Editing a nanobody against a MORN repeat protein

The target is a MORN repeat protein from Propionibacteriaceae: MTIKPDPENTYKYDAQGELHCDDGPAITNDEGYEAWYKHGLRHREDGPAIIDPYDGSQEWWFEGDLHREDGPAIEYEDGYKEWWLHGKQQPSPDTPRLSAEEQRYLEETITPIREDYQIGMEEQS

The starting nanobody, numbered sequentially along its chain, is: QVQLVESGGGLVQAGGTLKLSCAASGSSISNLAMAWYRQAPGKQRELVASITSRGRTKYADSVKGRFTISKDNAENTLYLRMNSLKPEDTAVYYCKAYERTTPWILRYWGQGTQVTVSS

Backbone model:
């Protein structure tokens, strides 16, 4: 089954037929969706490349990869966040960094849930 | 590729309760943002309630406190529970889903279910 683009969105392309816009989003619609592309790749340097009003989220992309150096590369309006560099997911900066001793102690005494940690990275208590 | 089928509409007296269902097929709704819209005769289709993939809900001011949107991922079904119904709620109610694929954003609509609220 061939997936057709939604005809009510606006699309912009380069000369090769790839999604592209030099000075704005390449995909937009009347509900506020934006997707920024450069020559077929999701890309934006001065803001989120994906603005998704349906899911309440924004995403930062660089040359086809999730990427943001100065904050989370994925943000939801409910506060959920993910950090990504060059397409690789990173630990949240708010996740406590434990020493080897602290990690060993926690693993050996695994009983209480730690109250101040956030959801998002693999090392949840 | 997502199909949406609404049910649960009907005739109800003012002050009554109805629960609408939107059964989805072709894809899991667990990661989809979804919404209910309605259209009364002679009026534009309007957003009633929405729910994000993460479960955050929003409501039109006209239905806040009376309607509840929810998803049941195990049943792959979106619901709208409507309490304290008013004649002004009379409309065809539509289920909508939003699916991101690369590179597209796709919008799917159900066929609608009629809700009629008598005085």
């Amino acid at each position: 089954m061939t997936i057709k683009p939604d005809p009510e969105n606006t699309y912009k392309y380069d000369a090769q037929g790839e999604l592209h816009c030099d000075d704005g989003p390449a995909i937009t619609n009347d509900e506020g969706y934006e997707a920024w592309y450069k020559h077929g790749l999701r890309h934006r340097e001065d803001g989120p490349a994906i603005i998704d009003p349906y899911d309440g989220s924004q995403e930062w992309w660089f040359e086809g990869d999730l990427h943001r150096e100065d904050g989370p590369a994925i943000e939801y309006e409910d506060g959920y966040k993910e950090w990504w560099l060059h397409g690789k997911q990173q630990p949240s900066p708010d996740t406590p960094r434990l020493s080897a001793e602290e990690q060993r102690y926690l693993e050996e005494t695994i009983t209480p849930i730690r109250e101040d940690y956030q959801i998002g990275m693999e090392e949840q208590s | 590729q997502v199909q949406l089928v609404e049910s649960g509409g009907g005739l109800v007296q003012a002050g009554g309760t109805l629960k609408l269902s939107c059964a989805a097929s072709g894809s899991s709704i667990s990661n989809l943002a979804m919404a209910w819209y309605r259209q009364a005769p002679g009026k534009q289709r309007e957003l009633v309630a929405s729910i994000t993939s993460r479960g955050r809900t929003k409501y039109a001011d006209s239905v806040k406190g009376r309607f509840t949107i929810s998803k049941d991922n195990a049943e792959n079904t979106l619901y709208l529970r409507m309490n304290s119904l008013k004649p002004e709620d009379t409309a065809v109610y539509y289920c909508k889903a939003y699916e991101r694929t690369t590179p597209w954003i796709l919008r799917y609509w159900g066929q609608g279910t009629q809700v009629t609220v008598s005085s």

Every structure and outcome here is a computed prediction, with nothing measured in a laboratory.

In the binder's CDR3 loop, Ile105 rests against target Tyr33 and Tyr54, while Arg107 forms salt bridges with target Asp6, Glu8, Asp30 and Glu31. Would a mutant with Ile105Met and Arg107His be preferred over the starting sequence? No, the start is predicted to bind better and remains the parent sequence. Met105 keeps both tyrosine contacts, and His107 trades the salt bridges for packing on target Asp6, Glu8 and Tyr54. Either edit could be responsible.

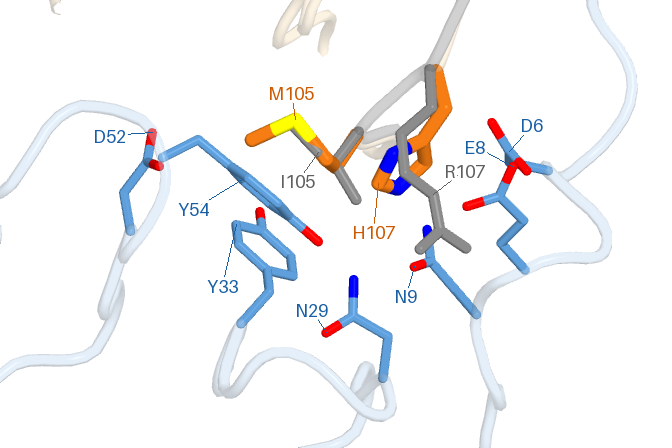
Arg107His and Ile105Met near target Asp6, Glu8, Tyr33 and Tyr54, with old side chains gray, new ones orange and target residues blue. These views use one predicted model apiece and draw its polar contacts as dashes; the description keeps to bonds found in a majority of the models.

Consider Thr52Gln in CDR2 and Arg100Ala in CDR3, where the threonine touches target Asp55 and the arginine pairs with target Asp52 and Glu59. Do they raise, lower or preserve binding? They lower predicted binding sharply. Ala100 finds no lasting partner, Gln52 reaches target Pro53, Tyr54 and Glu77, and binder Ser53 loses its hydrogen bonds to target Asp55. Abandoning these acidic groups is probably costly.

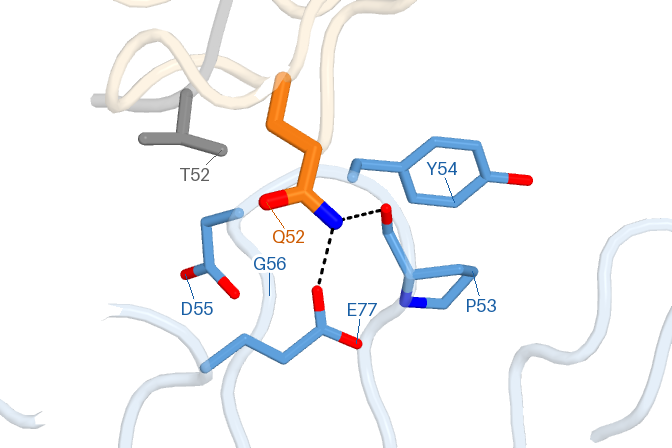
Thr52Gln beside target Pro53, Tyr54, Asp55 and Glu77.

Binder Thr52 meets target Asp55, Tyr98 leans on target Tyr54, and Arg107 faces the acidic patch around target Glu8. Would a mutant with Thr52Ser, Tyr98Ile and Arg107Phe bind more weakly or more strongly? Far more weakly, the prediction says. Ser52 hydrogen-bonds to target Tyr76, and Ile98 and Phe107 both touch target Tyr54. However, the binder shifts, and its framework Tyr37 loses a hydrogen bond to target Glu31. The combination may fit poorly in the original position.

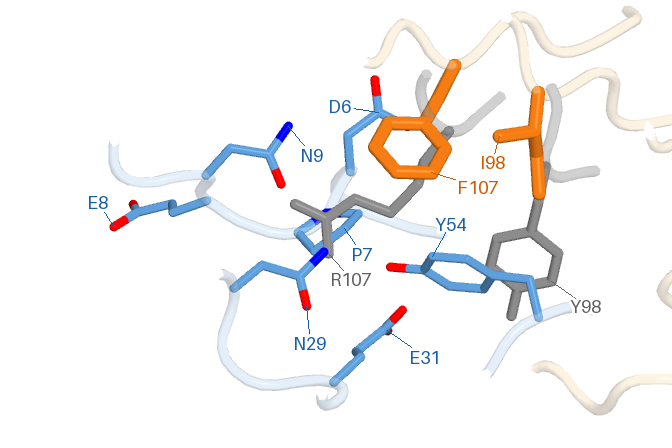
Arg107Phe and Tyr98Ile with target Asp6, Pro7, Glu31 and Tyr54.

Is the binder improved by Arg54Gln and Thr101Val, given that Arg54 in CDR2 lies against target Tyr76 and Tyr80 and pairs with Asp78, while Thr101 only grazes target Arg42? It appears not; modelled binding worsens. Val101 picks up target Ile3, but Gln54 makes only faint contact. A shorter, neutral side chain probably cannot replace arginine's packing and charge.

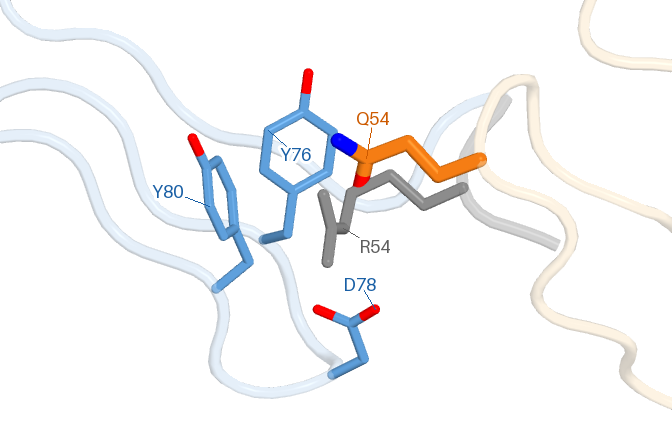
Arg54Gln next to target Tyr76, Asp78 and Tyr80.

Binder Arg56 forms a salt bridge with target Glu77, and Arg107 still engages the acidic patch. Would Arg56Thr with Arg107Phe be preferred over the parent sequence? Yes, this mutant is predicted to bind better, and both edits carry forward. Thr56 hardly reaches the target, while Phe107 lies against target Asp6, Glu8 and Tyr54. Binder Lys96 gains a salt bridge to target Glu8, and Thr101 a backbone hydrogen bond to target Arg42. These gains may outweigh the lost charge pairs, though Phe107 also appears in an earlier losing mutant, so its company matters.

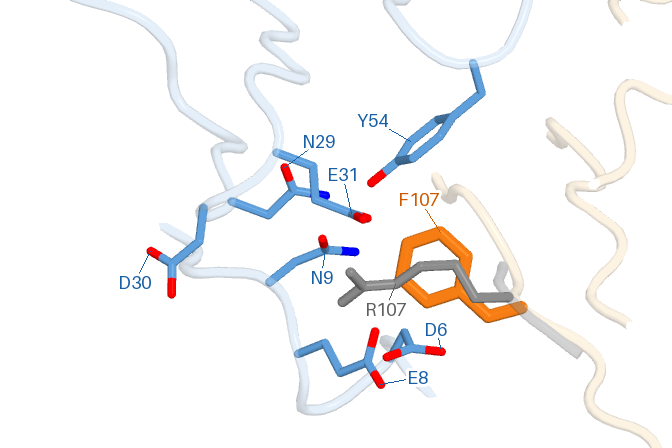
Arg107Phe among target Asp6, Glu8, Asp30, Glu31 and Tyr54.

Consider Arg54Trp and Trp104Phe, which replace the partner of target Asp78 and a ring covering target Ile3, Pro5, Tyr11 and Leu19. Does binding rise, fall or hold? It is predicted to fall. Trp54 retains only target Tyr76, and Phe104 touches target Lys4, Pro5 and Tyr11. Both the missing salt bridge and the smaller ring's reduced hydrophobic reach could contribute.

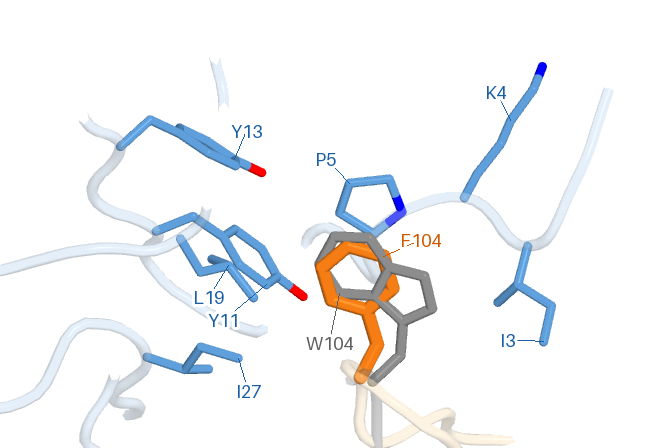
Trp104Phe near target Ile3, Pro5, Tyr11 and Leu19.

Ala33 in the binder's CDR1 touches target Tyr54 and Asp55, and binder Tyr98 meets the same tyrosine. Would Ala33Pro with Tyr98Val make binding weaker or stronger? Stronger, by the prediction, and this becomes the parent sequence. Pro33 and Val98 keep the same partners, so the contacts do not explain the gain. Proline might help by stiffening its loop.

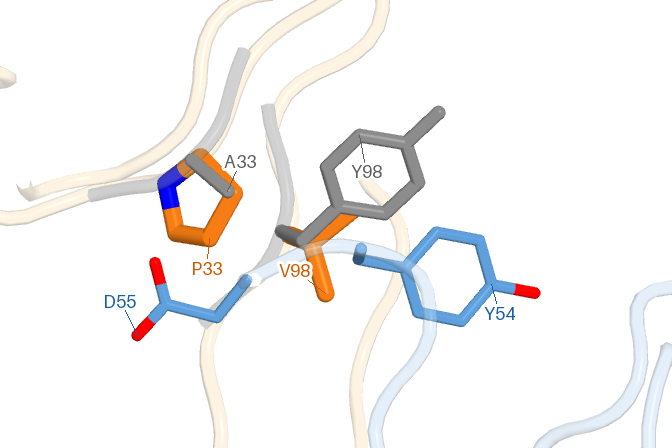
Ala33Pro and Tyr98Val beside target Tyr54 and Asp55.

Binder Ser53 hydrogen-bonds to target Asp55, Pro103 sits on target Leu19 and Tyr37, and Ile105 on target Tyr33 and Tyr54. Is the binder improved by Ser53Thr, Pro103Phe and Ile105Leu? It appears so in the model, and all three edits are kept. Thr53 adds packing to its bonds with target Asp55, Phe103 covers target Leu19, and Leu105 makes backbone hydrogen bonds to target Asn9 and Tyr11. Binder Thr102 gains one to target Tyr37. CDR3 may be better seated, though no single edit can claim the credit.

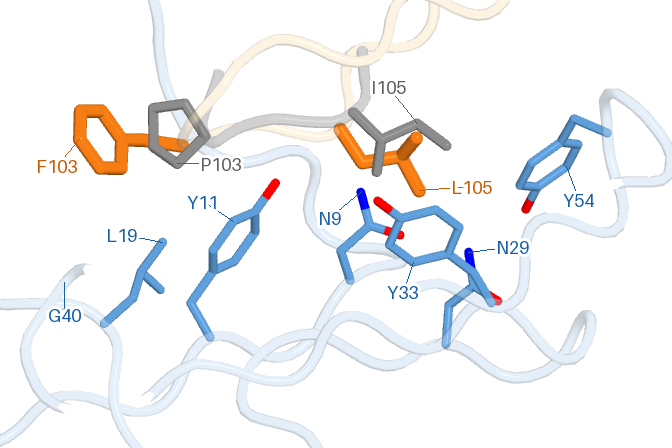
Ile105Leu and Pro103Phe with target Asn9, Tyr11, Leu19 and Tyr33.

Binder Leu106 touches target Ile3, and Phe107 spans target Asp6, Glu8, Asn9 and Tyr54. Would a mutant with Leu106Gly and Phe107Gln be favored? No, the parent sequence is expected to bind better. Gly106 has no stable contact, and Gln107 hydrogen-bonds to target Asn9 and Tyr54. Those bonds probably fail to repay the lost packing, and glycine may loosen the loop.

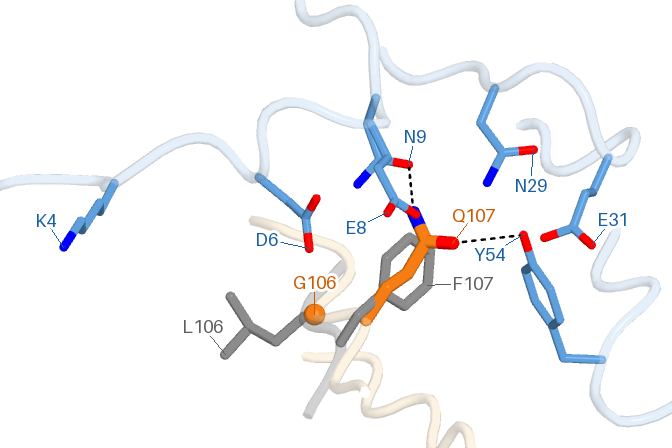
Phe107Gln and Leu106Gly near target Asp6, Glu8, Asn9 and Tyr54.

Take Thr52Pro, Thr102Asp and Phe103Gly, at positions contacting target Asp55, Tyr37 and Leu19 respectively. Do they raise, lower or preserve binding? They lower it greatly in the prediction. Pro52 keeps its partner, but Asp102 only brushes the target, and Gly103 gives up target Leu19 while taking over the backbone bond to target Tyr37. Binder Thr101 also loses its bond to target Arg42, suggesting a less secure CDR3 tip.

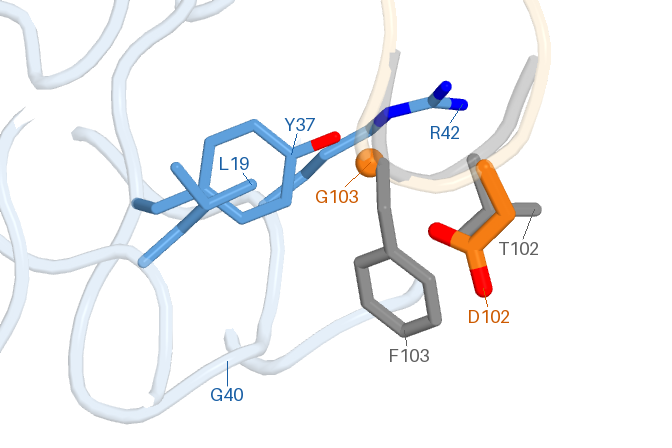
Phe103Gly and Thr102Asp beside target Leu19, Tyr37 and Arg42.

Binder Arg100 now lies along target Tyr33 and Ile50 as well as pairing with Asp52 and Glu59, and Phe107 covers the patch around target Glu8. Would Arg100Pro with Phe107Leu weaken or strengthen binding? It is predicted to weaken it severely. The mutant cannot be placed reliably, so its contacts are unknown. Proline removes the charge and restricts the backbone, which plausibly disrupts CDR3.

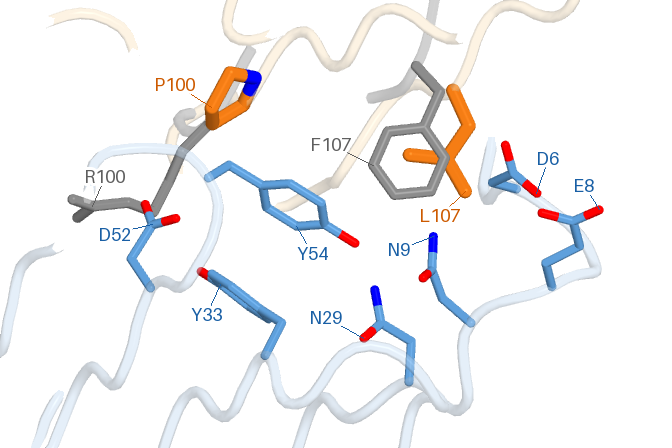
Phe107Leu and Arg100Pro with target Asp6, Glu8, Tyr33 and Asp52.

Is the binder improved by Thr53Ser, Phe103Trp and Phe107Trp, whose original residues lie on target Asp55, Leu19 and the Glu8 patch respectively? It appears not; computed binding declines. Ser53 keeps the hydrogen bonds and Trp103 keeps target Leu19, but Trp107 exchanges target Glu8 and Asn9 for Pro7. The binder moves, and its Lys96 parts from target Glu31. The larger rings may be hard to accommodate.

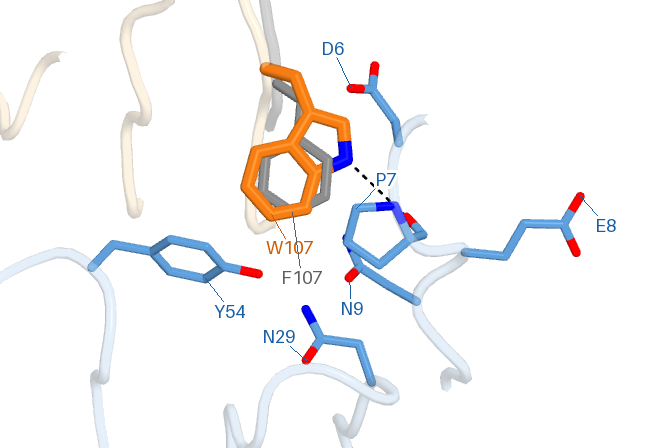
Phe107Trp near target Asp6, Pro7, Glu8, Asn9 and Tyr54.

Binder Lys96 pairs with target Glu31, and Thr101 has a backbone bond to target Arg42. Would Lys96Arg with Thr101Ile be preferred? No, the prediction favors the parent sequence. Arg96 keeps the salt bridge and adds target Tyr54, but Ile101 has no steady partner, and backbone bonds to target Tyr37 and Asn9 disappear. The cost may lie in this rearrangement along CDR3.

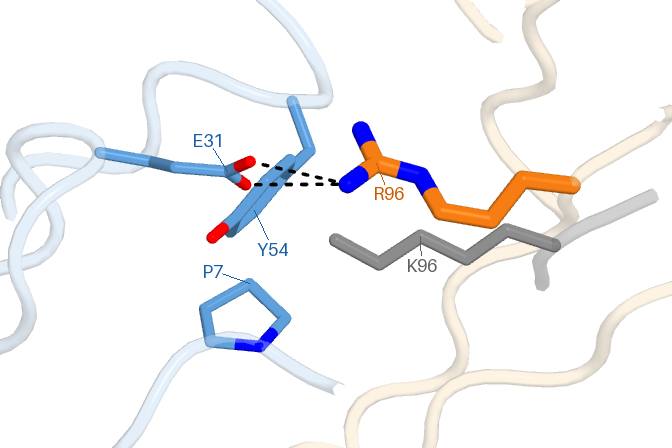
Lys96Arg beside target Pro7, Glu31 and Tyr54.

Consider Thr102Ser, Leu105Ile and Leu106Phe, where Thr102 bonds to target Tyr37, Leu105 bonds to target Asn9 and Tyr11, and Leu106 touches target Ile3. Does binding rise, fall or hold? Modelled binding falls. Ser102 and Phe106 retain those partners, but Ile105 loses the backbone bond to target Tyr11, and binder Arg100 leaves target Ile50. Leucine's shape may suit position 105 better, although that edit is not tested alone.

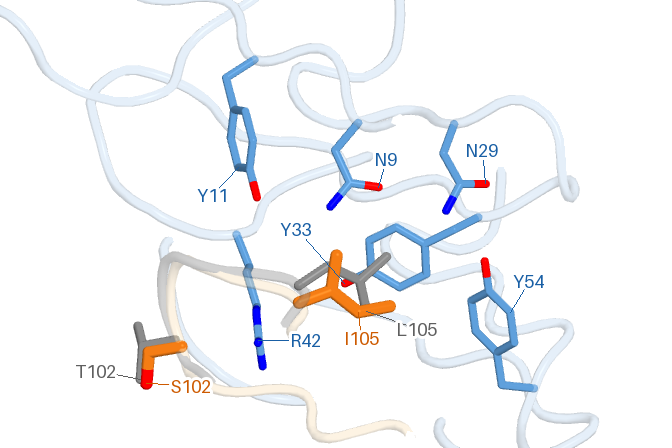
Leu105Ile and Thr102Ser with target Asn9, Tyr11, Tyr33 and Arg42.

Would Arg100Lys and Phe103Pro, replacing the partner of target Asp52 and Glu59 and the ring on target Leu19, give weaker or stronger binding? Weaker, according to the model. Lys100 preserves the salt bridges but not the packing on target Tyr33 and Ile50. Pro103 touches target Leu19 and Tyr37, while binder Thr101 and Thr102 lose their backbone bonds. Charge alone seems insufficient to keep this stretch seated.

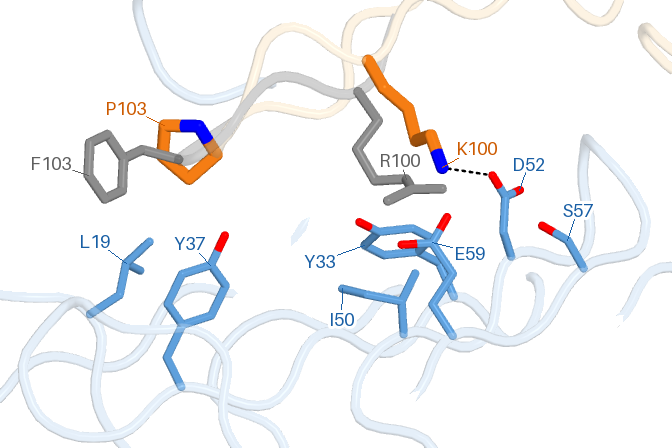
Arg100Lys and Phe103Pro among target Leu19, Tyr33, Ile50, Asp52 and Glu59.

Binder Thr56 now rests on target Glu77, Leu106 on target Ile3, and Phe107 on target Asp6, Glu8, Asn9 and Tyr54. Do Thr56Ser, Leu106Ile and Phe107Ile improve the binder? Apparently not; predicted binding worsens. Ser56 just skims target Asp78, Ile106 makes no consistent contact, and Ile107 keeps only target Asp6. Thinner packing at these sites is the likely cause.

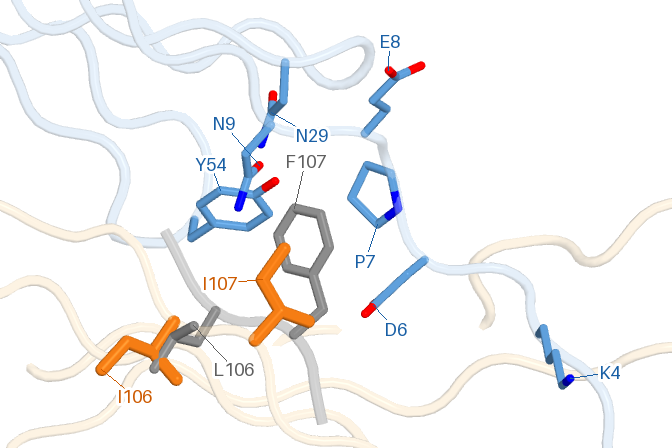
Phe107Ile and Leu106Ile near target Asp6, Glu8, Asn9 and Tyr54.

Binder Arg54 engages target Tyr76, Asp78 and Tyr80, and Leu105 nestles against target Asn9 and Tyr33. Would Arg54Lys with Leu105Arg be preferred? No, the parent sequence is predicted to bind far better. No trustworthy arrangement emerges from which to read contacts. A long, charged side chain may be unwelcome in leucine's site, though Lys54 could share the blame.

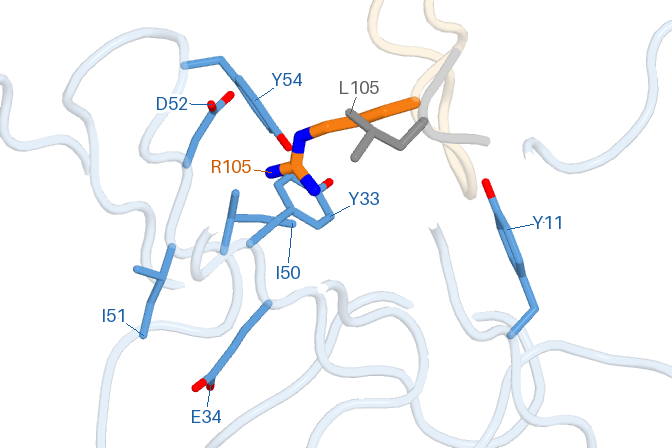
Leu105Arg, laid onto the parent sequence's pose, with target Tyr11, Tyr33, Asp52 and Tyr54.

Take Thr56Val, Phe103Val and Leu105Phe, at positions touching target Glu77, Leu19 and Tyr33 respectively. Do they raise, lower or preserve binding? They lower expected binding steeply. Val56 keeps its partner, but Val103 leaves target Leu19, and Phe105 meets target Tyr33, Asp52 and Tyr54 without leucine's backbone bonds. The binder shifts and its Arg100 loses packing, perhaps because the redistributed bulk displaces CDR3.

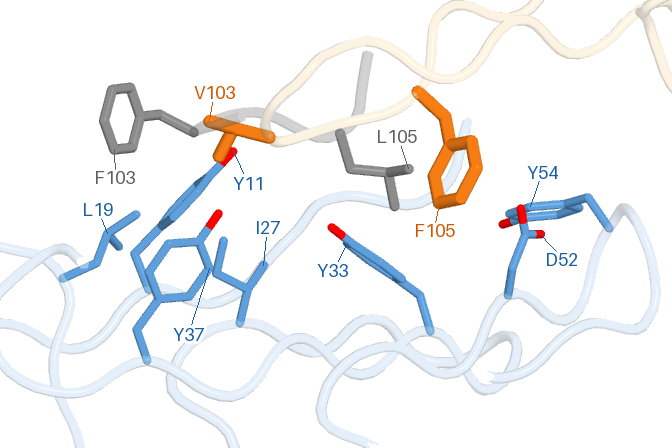
Leu105Phe and Phe103Val beside target Tyr11, Leu19, Tyr33 and Tyr54.

The best design carries Ala33Pro, Ser53Thr, Arg56Thr, Tyr98Val, Pro103Phe, Ile105Leu and Arg107Phe. It has a confidently modelled interface and is predicted to bind far better than the start.

Its sequence is: QVQLVESGGGLVQAGGTLKLSCAASGSSISNLPMAWYRQAPGKQRELVASITTRGTTKYADSVKGRFTISKDNAENTLYLRMNSLKPEDTAVYYCKAVERTTFWLLFYWGQGTQVTVSS

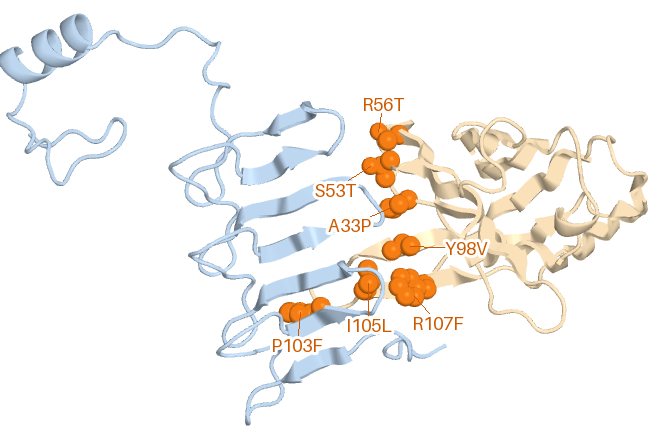
The whole final complex, with the target pale blue, the binder pale orange and side chains that differ from the start as orange spheres.

Against this target, the predictions favor positive charge at particular sites: binder Arg54 on target Asp78 and its neighboring tyrosines, Arg100 on target Asp52 and Glu59, and Lys96 on target Glu31. Not every acidic patch needs an arginine, since threonine at 56 and phenylalanine at 107 together do better. Around target Tyr54 and Asp55, they favor the compact binder residues Pro33, Val98 and hydrogen-bonding Thr53.

In CDR3, they favor backbone hydrogen bonds from Thr101 and Thr102, followed by a hydrophobic run: Phe103 on target Leu19, Trp104 on target Pro5 and Tyr11, Leu105 on target Asn9 and Tyr33, Leu106 on target Ile3, and Phe107 between target Asp6 and Tyr54. Because the edits come in groups, these preferences are inferences. The changes to avoid appear to be replacing Arg54 or Arg100, putting glycine in the hydrophobic run, and adding charge or an aromatic ring at position 105.